# Mutating a helical minibinder against RmuC

The starting design is an 88-residue minibinder that lays two helices along a largely helical stretch of the DNA anti-recombination protein RmuC from Rhizorhapis.

Target: MKRLIAKRERVVRARRVQHLLASVETARAQNEASALEDNARRVSSVRAELYITDQFTSGAQLASLRELAGRLEQAGRHLDGAIYDAHKRVEQRETELRLANRDKEIAERLKEKAARALAEQMEARLQSLPRHKRSALLGDV

Starting design: MRRIRDMARQFKRAFKRFSRSADARIRRAKRRARRAASSSGDDDSSSRRANSILSLFRKAYRLMKSITKSMVIIAETEDDYRRRRRRR

Backbone model:
């Protein structure tokens, strides 16, 4: 019985580590998605400044600004794809986190079941003792 | 995933092209800002406009660099994650 409890405790520890790692990977994926979204907002902000500046610019400067606007538009399109993919990675990591948490909970319940069975076995042994021996083991007057 | 690696590779190539082009645009914008300041004499509006254009090019260049770096890091992180899952 004590060997089973020790085995269950080792499994619980392993599952807790696996759950922690899945949590770290989920947080990292969320941060990566958030950083890409921040960059997308910054692209939109710079593009807005270009539209205003474009209204007051002519000649070779206008051509340069329009080329920059085109490159920012292309970057925005790449960002949109990367953001979509980043959110899919977050979903995948969240699913793996749920599975790791379930595995941890199962391992914890199995350890609790073994501990409870040992406690019941010890209680049954104590109740089968004669009354004077029961009192001596409990140590009370 | 192969899609993330391919995408990061494509963006890394686009970043190198953009970075070389952005350096040239920054140099052109600097020349325009200096010419506007010297040729206009006391025209603060022309100088402010030239500096605003230079600021926009610098903002765009830094932003593109940040985006590309983020995508490369994400691709490398995904490669590490996949290797750990395979345990090989």
């Amino acid at each position: 019985m004590k060997r089973l409890i020790a085995k269950r405790e080792r499994v619980v520890r392993a599952r807790r580590v696996q759950h922690l790692l899945a949590s770290v990977e989920t947080a990292r994926a969320q941060n990566e998605a958030s950083a890409l979204e921040d960059n997308a907002r910054r692209v939109s902000s710079v593009r807005a400044e270009l539209y205003i500046t474009d209204q007051f610019t002519s000649g070779a400067q206008l051509a340069s600004l329009r080329e920059l606007a085109g490159r920012l538009e292309q970057a925005g399109r790449h960002l949109d794809g990367a953001i979509y993919d980043a959110h899919k990675r977050v979903e995948q990591r969240e699913t793996e986190l749920r599975l790791a948490n379930r595995d941890k909970e199962i391992a914890e319940r199995l350890k609790e079941k073994a501990a409870r069975a040992l406690a019941e076995q010890m209680e049954a042994r104590l109740q089968s003792l004669p009354r004077h021996k029961r009192s001596a083991l409990l140590g009370d007057v | 995933m192969r899609r993330i690696r391919d995408m990061a590779r494509q963006f890394k190539r686009a970043f190198k092209r953009f970075s070389r082009s952005a350096d040239a645009r920054i140099r052109r914008a600097k020349r325009r800002a200096r010419r506007a300041a010297s040729s206009s004499g006391d025209d603060d509006s022309s100088s402010r406009r030239a500096n605003s254009i230079l600021s926009l090019f610098r903002k765009a260049y830094r932003l593109m660099k940040s985006i590309t770096k983020s995508m490369v890091i994400i691709a490398e992180t995904e490669d590490d994650y996949r290797r750990r899952r395979r345990r090989r």

The binder's helix 2 makes most of the contacts, running from the target's Phe56 past Leu68 and Leu79 to a charged patch around Glu25, Arg93 and Glu96. Helix 1 lies alongside, reaching from the target's Arg89 to Gln61.

All structures and outcomes here are computed predictions, with no affinity measurements behind them. Each mutant is built on the baseline, the best design up to that point, and is compared with it.

## Hydrophobic contacts along the helices

Q: The binder's Phe11 rests against the target's His78, and Ile53 against its Gln61. True or false: the F11L/I53L mutant is predicted to outperform the baseline.

A: False, the two tie, and the baseline stays. Leu11 touches the target's His78 and Ala75, while Leu53 keeps Gln61. Leucine appears to be an adequate hydrophobic substitute at both sites.

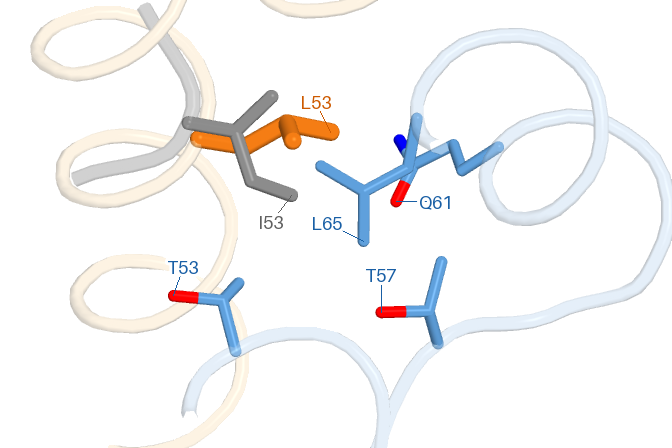
I53L near the target's Thr53, Gln61 and Leu65, with the old side chain gray, the new one orange and target residues blue. These views use one predicted model apiece and draw its polar contacts as dashes; the discussion ignores those that don't recur across predictions.

Q: The binder's Ile67 sits against the target's Asn39 and Leu79. Arg84 forms a salt bridge with the target's Glu25, close to its positive Arg28. Does I67F/R84K retain less predicted affinity than the baseline?

A: Yes, far less, and it is dropped. The mutant has no reliable modelled placement, so its contacts cannot be read. A rigid ring may crowd the space isoleucine fills, or lysine may replace arginine poorly.

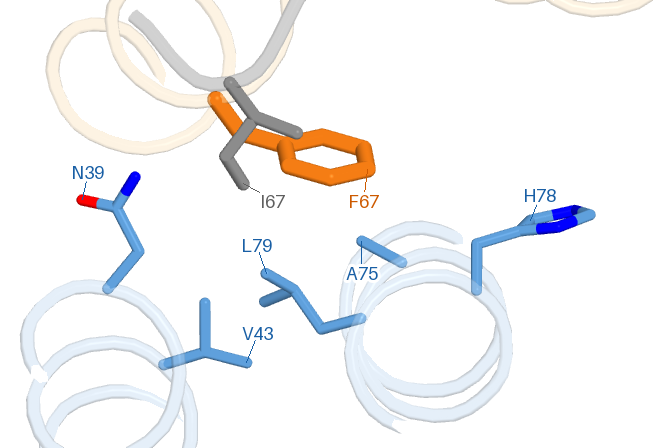
I67F among the target's Asn39, Val43 and Leu79.

## The Gln61 edge and the charged patch

Q: The binder's Arg32 lies against the target's Gln61, and Glu78 pairs with its Arg93. Is R32H/E78K predicted to bind more tightly or more loosely than the baseline?

A: More loosely, so the baseline stands. His32 still meets Gln61, but Lys78 finds no lasting partner. Reversing a charge that faces arginine is the likelier cause, though the mutations are not tested apart.

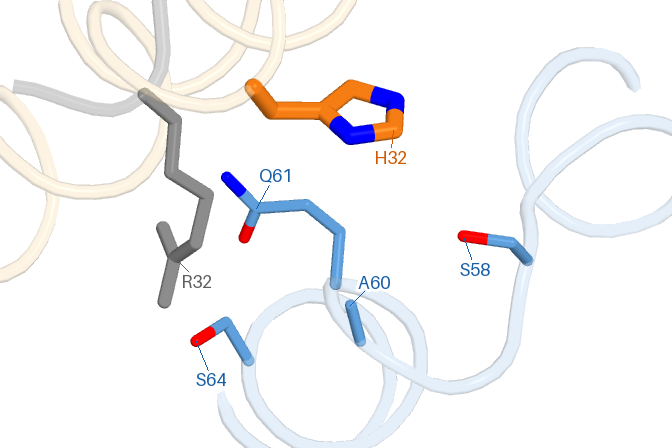
R32H beside the target's Gln61 and Ser64.

Q: Neither Ala22 nor Ala29, in the binder's helix 1, keeps a regular contact with the target. True or false: A22F/A29L is expected to outbind the baseline.

A: True, and it becomes the baseline, carrying both mutations forward. Phe22 stays off the target and Leu29 only grazes its Gln61, so the contacts do not explain the gain. The larger side chains might steady the binder's own fold.

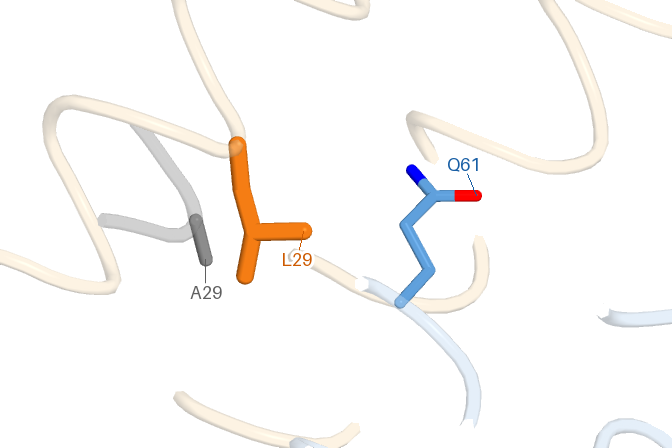
A29L near the target's Gln61.

Q: The binder's Glu78 and Arg84 form salt bridges with the target's Arg93 and Glu25, respectively. Does E78R/R84K have less predicted affinity than the baseline?

A: Yes, far less, and neither mutation is kept. Arg78 pairs with the target's Asp85 but sits near its positive Arg89, and Lys84 loses Glu25. Distant contacts with the target's Phe56 and Gln61 also suffer. One new ion pair apparently cannot make up for the original arrangement.

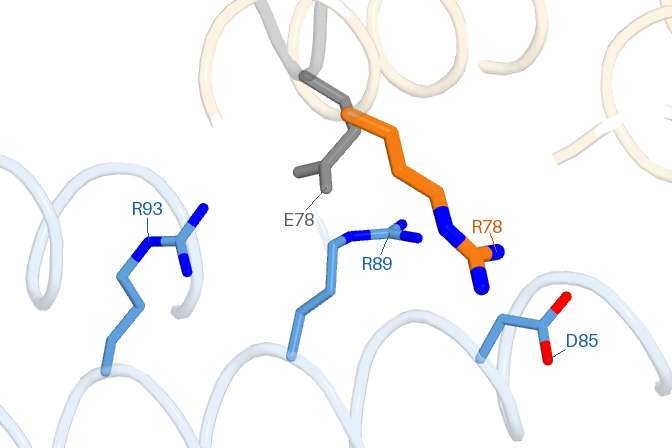
E78R among the target's Asp85, Arg89 and Arg93.

Q: Arg3, in the binder's opening loop, forms a salt bridge with the target's Asp85, as Glu78 does with its Arg93. Should R3E/E78D bind more tightly or more loosely than the baseline, by prediction?

A: More loosely, so it is set aside. Glu3 disengages, and Asp78 merely brushes the target's Arg89. Both bridges are gone, probably because Glu3 has the wrong charge for Asp85 and aspartate is too short to reach Arg93.

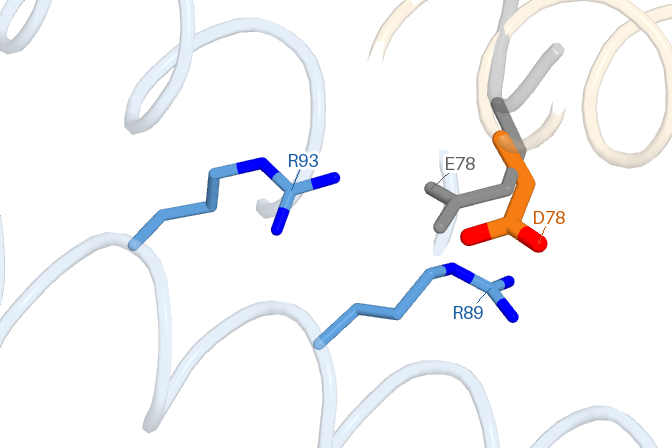
E78D near the target's Arg89 and Arg93.

## The central face and helix 2

Q: The binder's Arg25 hydrogen-bonds to the target's Ser64 and pairs with its Glu67, while Phe57 lies against Ser64 and Leu68. True or false: R25I/F57Y is predicted to beat the baseline.

A: False, they come out level, and the baseline is unchanged. Ile25 loses touch with the target. Tyr57 keeps the ring's contacts and adds a hydrogen bond to the backbone of Ser64. Gain and loss may cancel, or both may matter little.

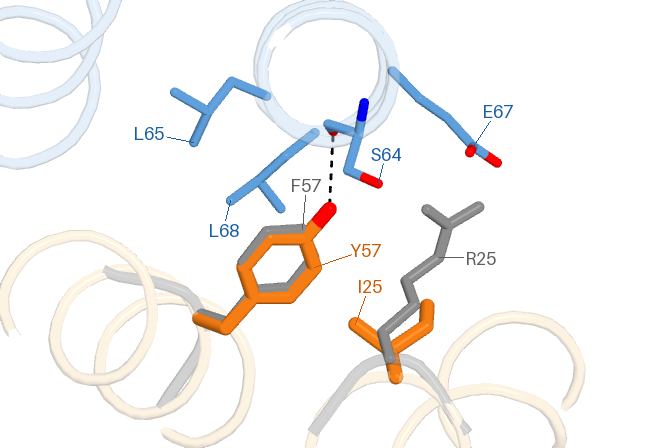
R25I and F57Y by the target's Ser64, Glu67 and Leu68.

Q: The binder's Ile74 meets the target's Glu32 and Leu36, and Thr77 meets its Arg28. Does I74T/T77I retain less predicted affinity than the baseline?

A: Yes, and it is discarded. Thr74 only skims the target's Glu32, Leu36 and Arg89, while Ile77 shifts to Glu32. The smaller, more polar threonine probably covers Leu36 less well, although either mutation could contribute.

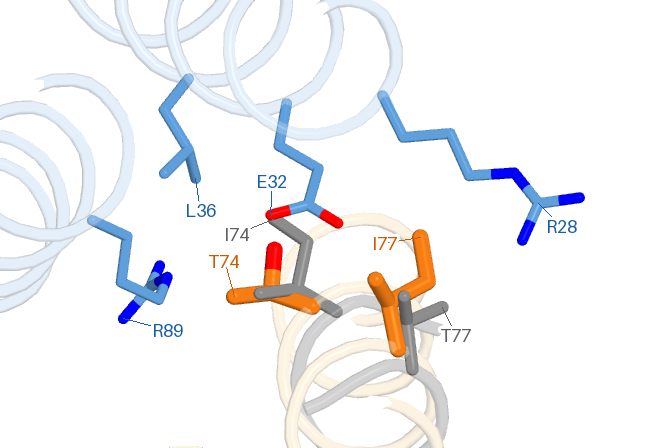
I74T and T77I near the target's Arg28, Glu32, Leu36 and Arg89.

Q: The binder's Leu63 nestles against the target's Arg42 and Val43, and Thr77 against its Arg28. Is L63P/T77E expected to bind more tightly or more loosely than the baseline?

A: Far more loosely, so the baseline holds. No trustworthy bound arrangement emerges. Proline is the main suspect, since it lacks the backbone NH that a helix needs for hydrogen bonding and here falls in the middle of helix 2.

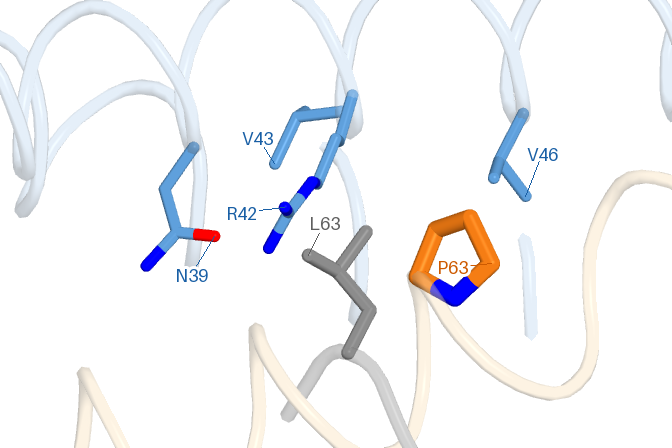
L63P facing the target's Asn39, Arg42, Val43 and Val46.

Q: The binder's Phe18 covers the target's Leu68 and Arg71, and Glu78 pairs with its Arg93. True or false: F18Y/E78L is predicted to outperform the baseline.

A: False, it falls far short and is dropped. Tyr18 keeps Arg71 but loses Leu68. Leu78 leans on the target's Arg89 and has no charge to offer Arg93. Losing either the hydrophobic contact or the salt bridge could explain the fall.

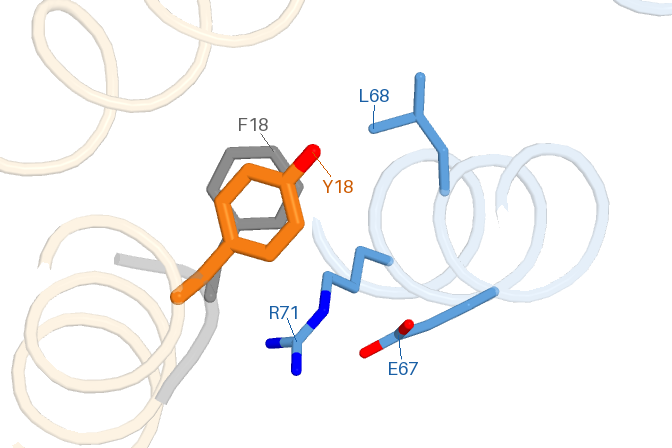
F18Y beside the target's Glu67, Leu68 and Arg71.

## Helix 1 and the target's Arg71 to Arg89

Q: The binder's Arg3 pairs with the target's Asp85, and Arg17 sits near the similarly charged Arg71 of the target. Does R3W/R17H have less predicted affinity than the baseline?

A: Yes, and it is not kept. Trp3 touches Asp85 without a salt bridge, and His17 makes only glancing contact with Arg71. Any relief from repulsion seems insufficient. As with R3E, the lost ion pair is a plausible cause.

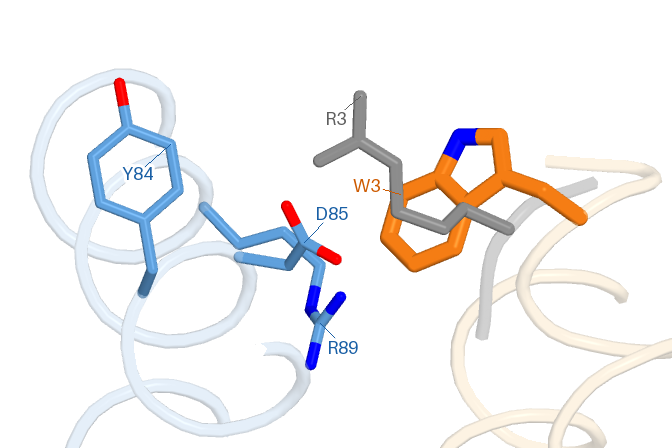
R3W near the target's Tyr84, Asp85 and Arg89.

Q: The binder's Ile74 touches the target's Glu32 and Leu36, and Thr77 its Arg28. Is I74W/T77E predicted to bind more tightly or more loosely than the baseline?

A: Neither; it does about as well, and the baseline stays. Trp74 keeps the old contacts and extends to the target's Ala82, Asp85, Ala86 and Arg89, making a backbone hydrogen bond with the last. Glu77 touches Arg89 but lies near the target's negative Glu25 and Glu32, so repulsion may offset the wider coverage. Its tolerance here also points to proline as the trouble in L63P/T77E.

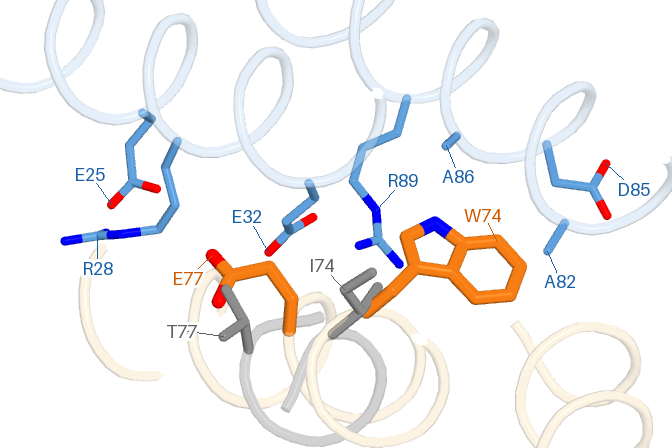
I74W and T77E among the target's Glu25, Glu32, Ala82, Asp85 and Arg89.

Q: The binder's Met7 lies over the target's Gly81 and Ala82, and Phe11 against its Ala75 and His78. True or false: M7F/F11H is expected to outbind the baseline.

A: True, and both mutations join the baseline. Phe7 covers the same small residues, while His11 keeps its predecessor's contacts and adds a hydrogen bond to His78. The binder's Gln10 now reaches His78 too, and Met64 meets the target's Arg71 and Leu72. A flat ring may suit the shallow surface, and histidine supplies a polar partner, but the credit cannot be divided.

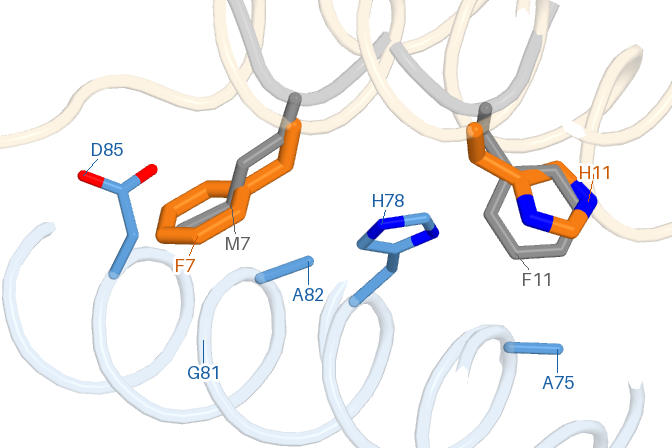
M7F and F11H along the target's Ala75, His78, Gly81 and Ala82.

## From the target's Gln61 to Leu79

Q: The binder's Arg32 touches the target's Gln61, while Ser45 has no consistent partner. Does R32L/S45K retain less predicted affinity than the baseline?

A: No, it retains about the same, and the baseline remains. Leu32 still touches Gln61, and Lys45 stays clear of the target. Histidine also keeps this contact, which suggests position 32 needs no charge.

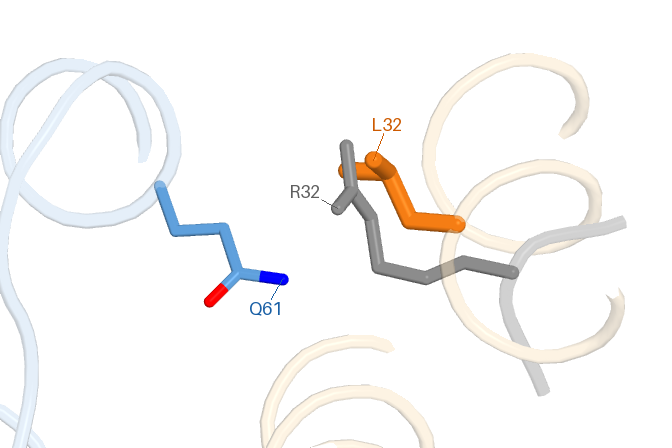
R32L beside the target's Gln61.

Q: The binder's Phe18 spans the target's Leu68 and Arg71, and Ser45 lies off the interface. Should F18D/S45K bind more tightly or more loosely than the baseline, by prediction?

A: Far more loosely, and it is discarded. Asp18 gains a salt bridge with Arg71 but gives up Leu68, and the binder's Phe7, Gln10 and His11 each lose contact with a neighbor on the target. Lys45 again touches nothing and is tolerated in the previous mutant, so F18D is the probable cause. As with tyrosine, uncovering Leu68 looks costly.

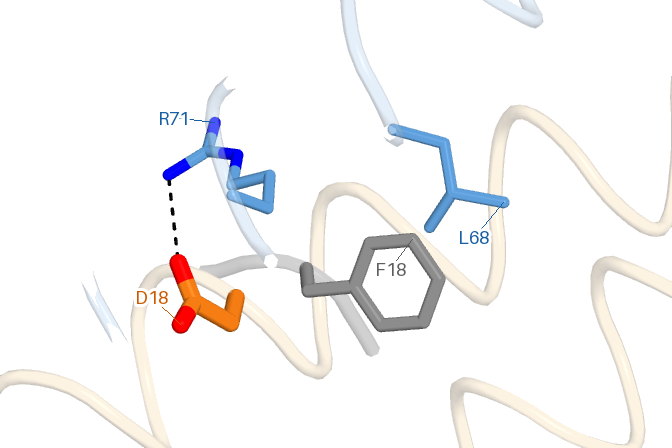
F18D facing the target's Leu68 and Arg71.

Q: The binder's Lys59 pairs with the target's Glu49, and Met71 rests on its His78 and Leu79. True or false: K59R/M71V is predicted to outperform the baseline.

A: False, it trails badly and is dropped. Arg59 preserves the salt bridge, whereas Val71 loses both partners and just brushes the target's Leu36. Valine, shorter and less suited to helices, is the likelier cause, though it is not tested alone.

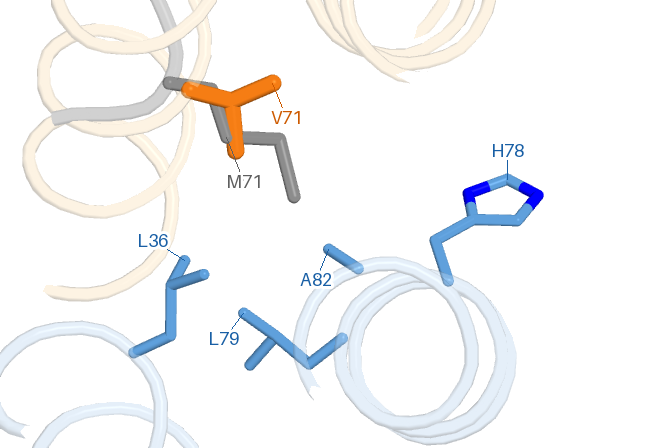
M71V near the target's Leu36, His78 and Leu79.

## What this target wants

The best design carries M7F, F11H, A22F and A29L. It is predicted to bind far better than the start, with a confidently modelled interface.

Final design: MRRIRDFARQHKRAFKRFSRSFDARIRRLKRRARRAASSSGDDDSSSRRANSILSLFRKAYRLMKSITKSMVIIAETEDDYRRRRRRR

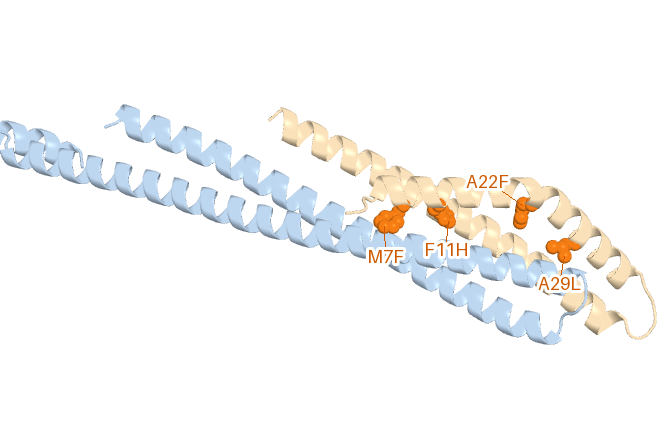
The final complex, with the target pale blue, the binder pale orange and side chains that differ from the start as orange spheres.

The predictions favor an intact helix 2 with a hydrophobic face: the binder's Leu63 against the target's Val43, Ile67 and Met71 against Leu79, and a bulky residue at 74 over Leu36. On helix 1 they favor Phe18 over the target's Leu68, and Phe7 with His11 along the stretch from Ala75 to Ala82. Phe22 and Leu29 help as a pair, for reasons the contacts leave open.

Around this core, the predictions favor the binder's Arg3 for the target's Asp85, Glu78 for Arg93 and Arg84 for Glu25. Every mutant that alters one of these fares worse, although each carries a second mutation. The binder's positions 25, 32, 45, 53 and 57 appear more forgiving.

The predictions discourage proline within helix 2, small residues at 71 or 74, and polar groups at 18. They also caution against I67F, and against assuming that a matching charge is enough, as with aspartate at 78 or lysine at 84.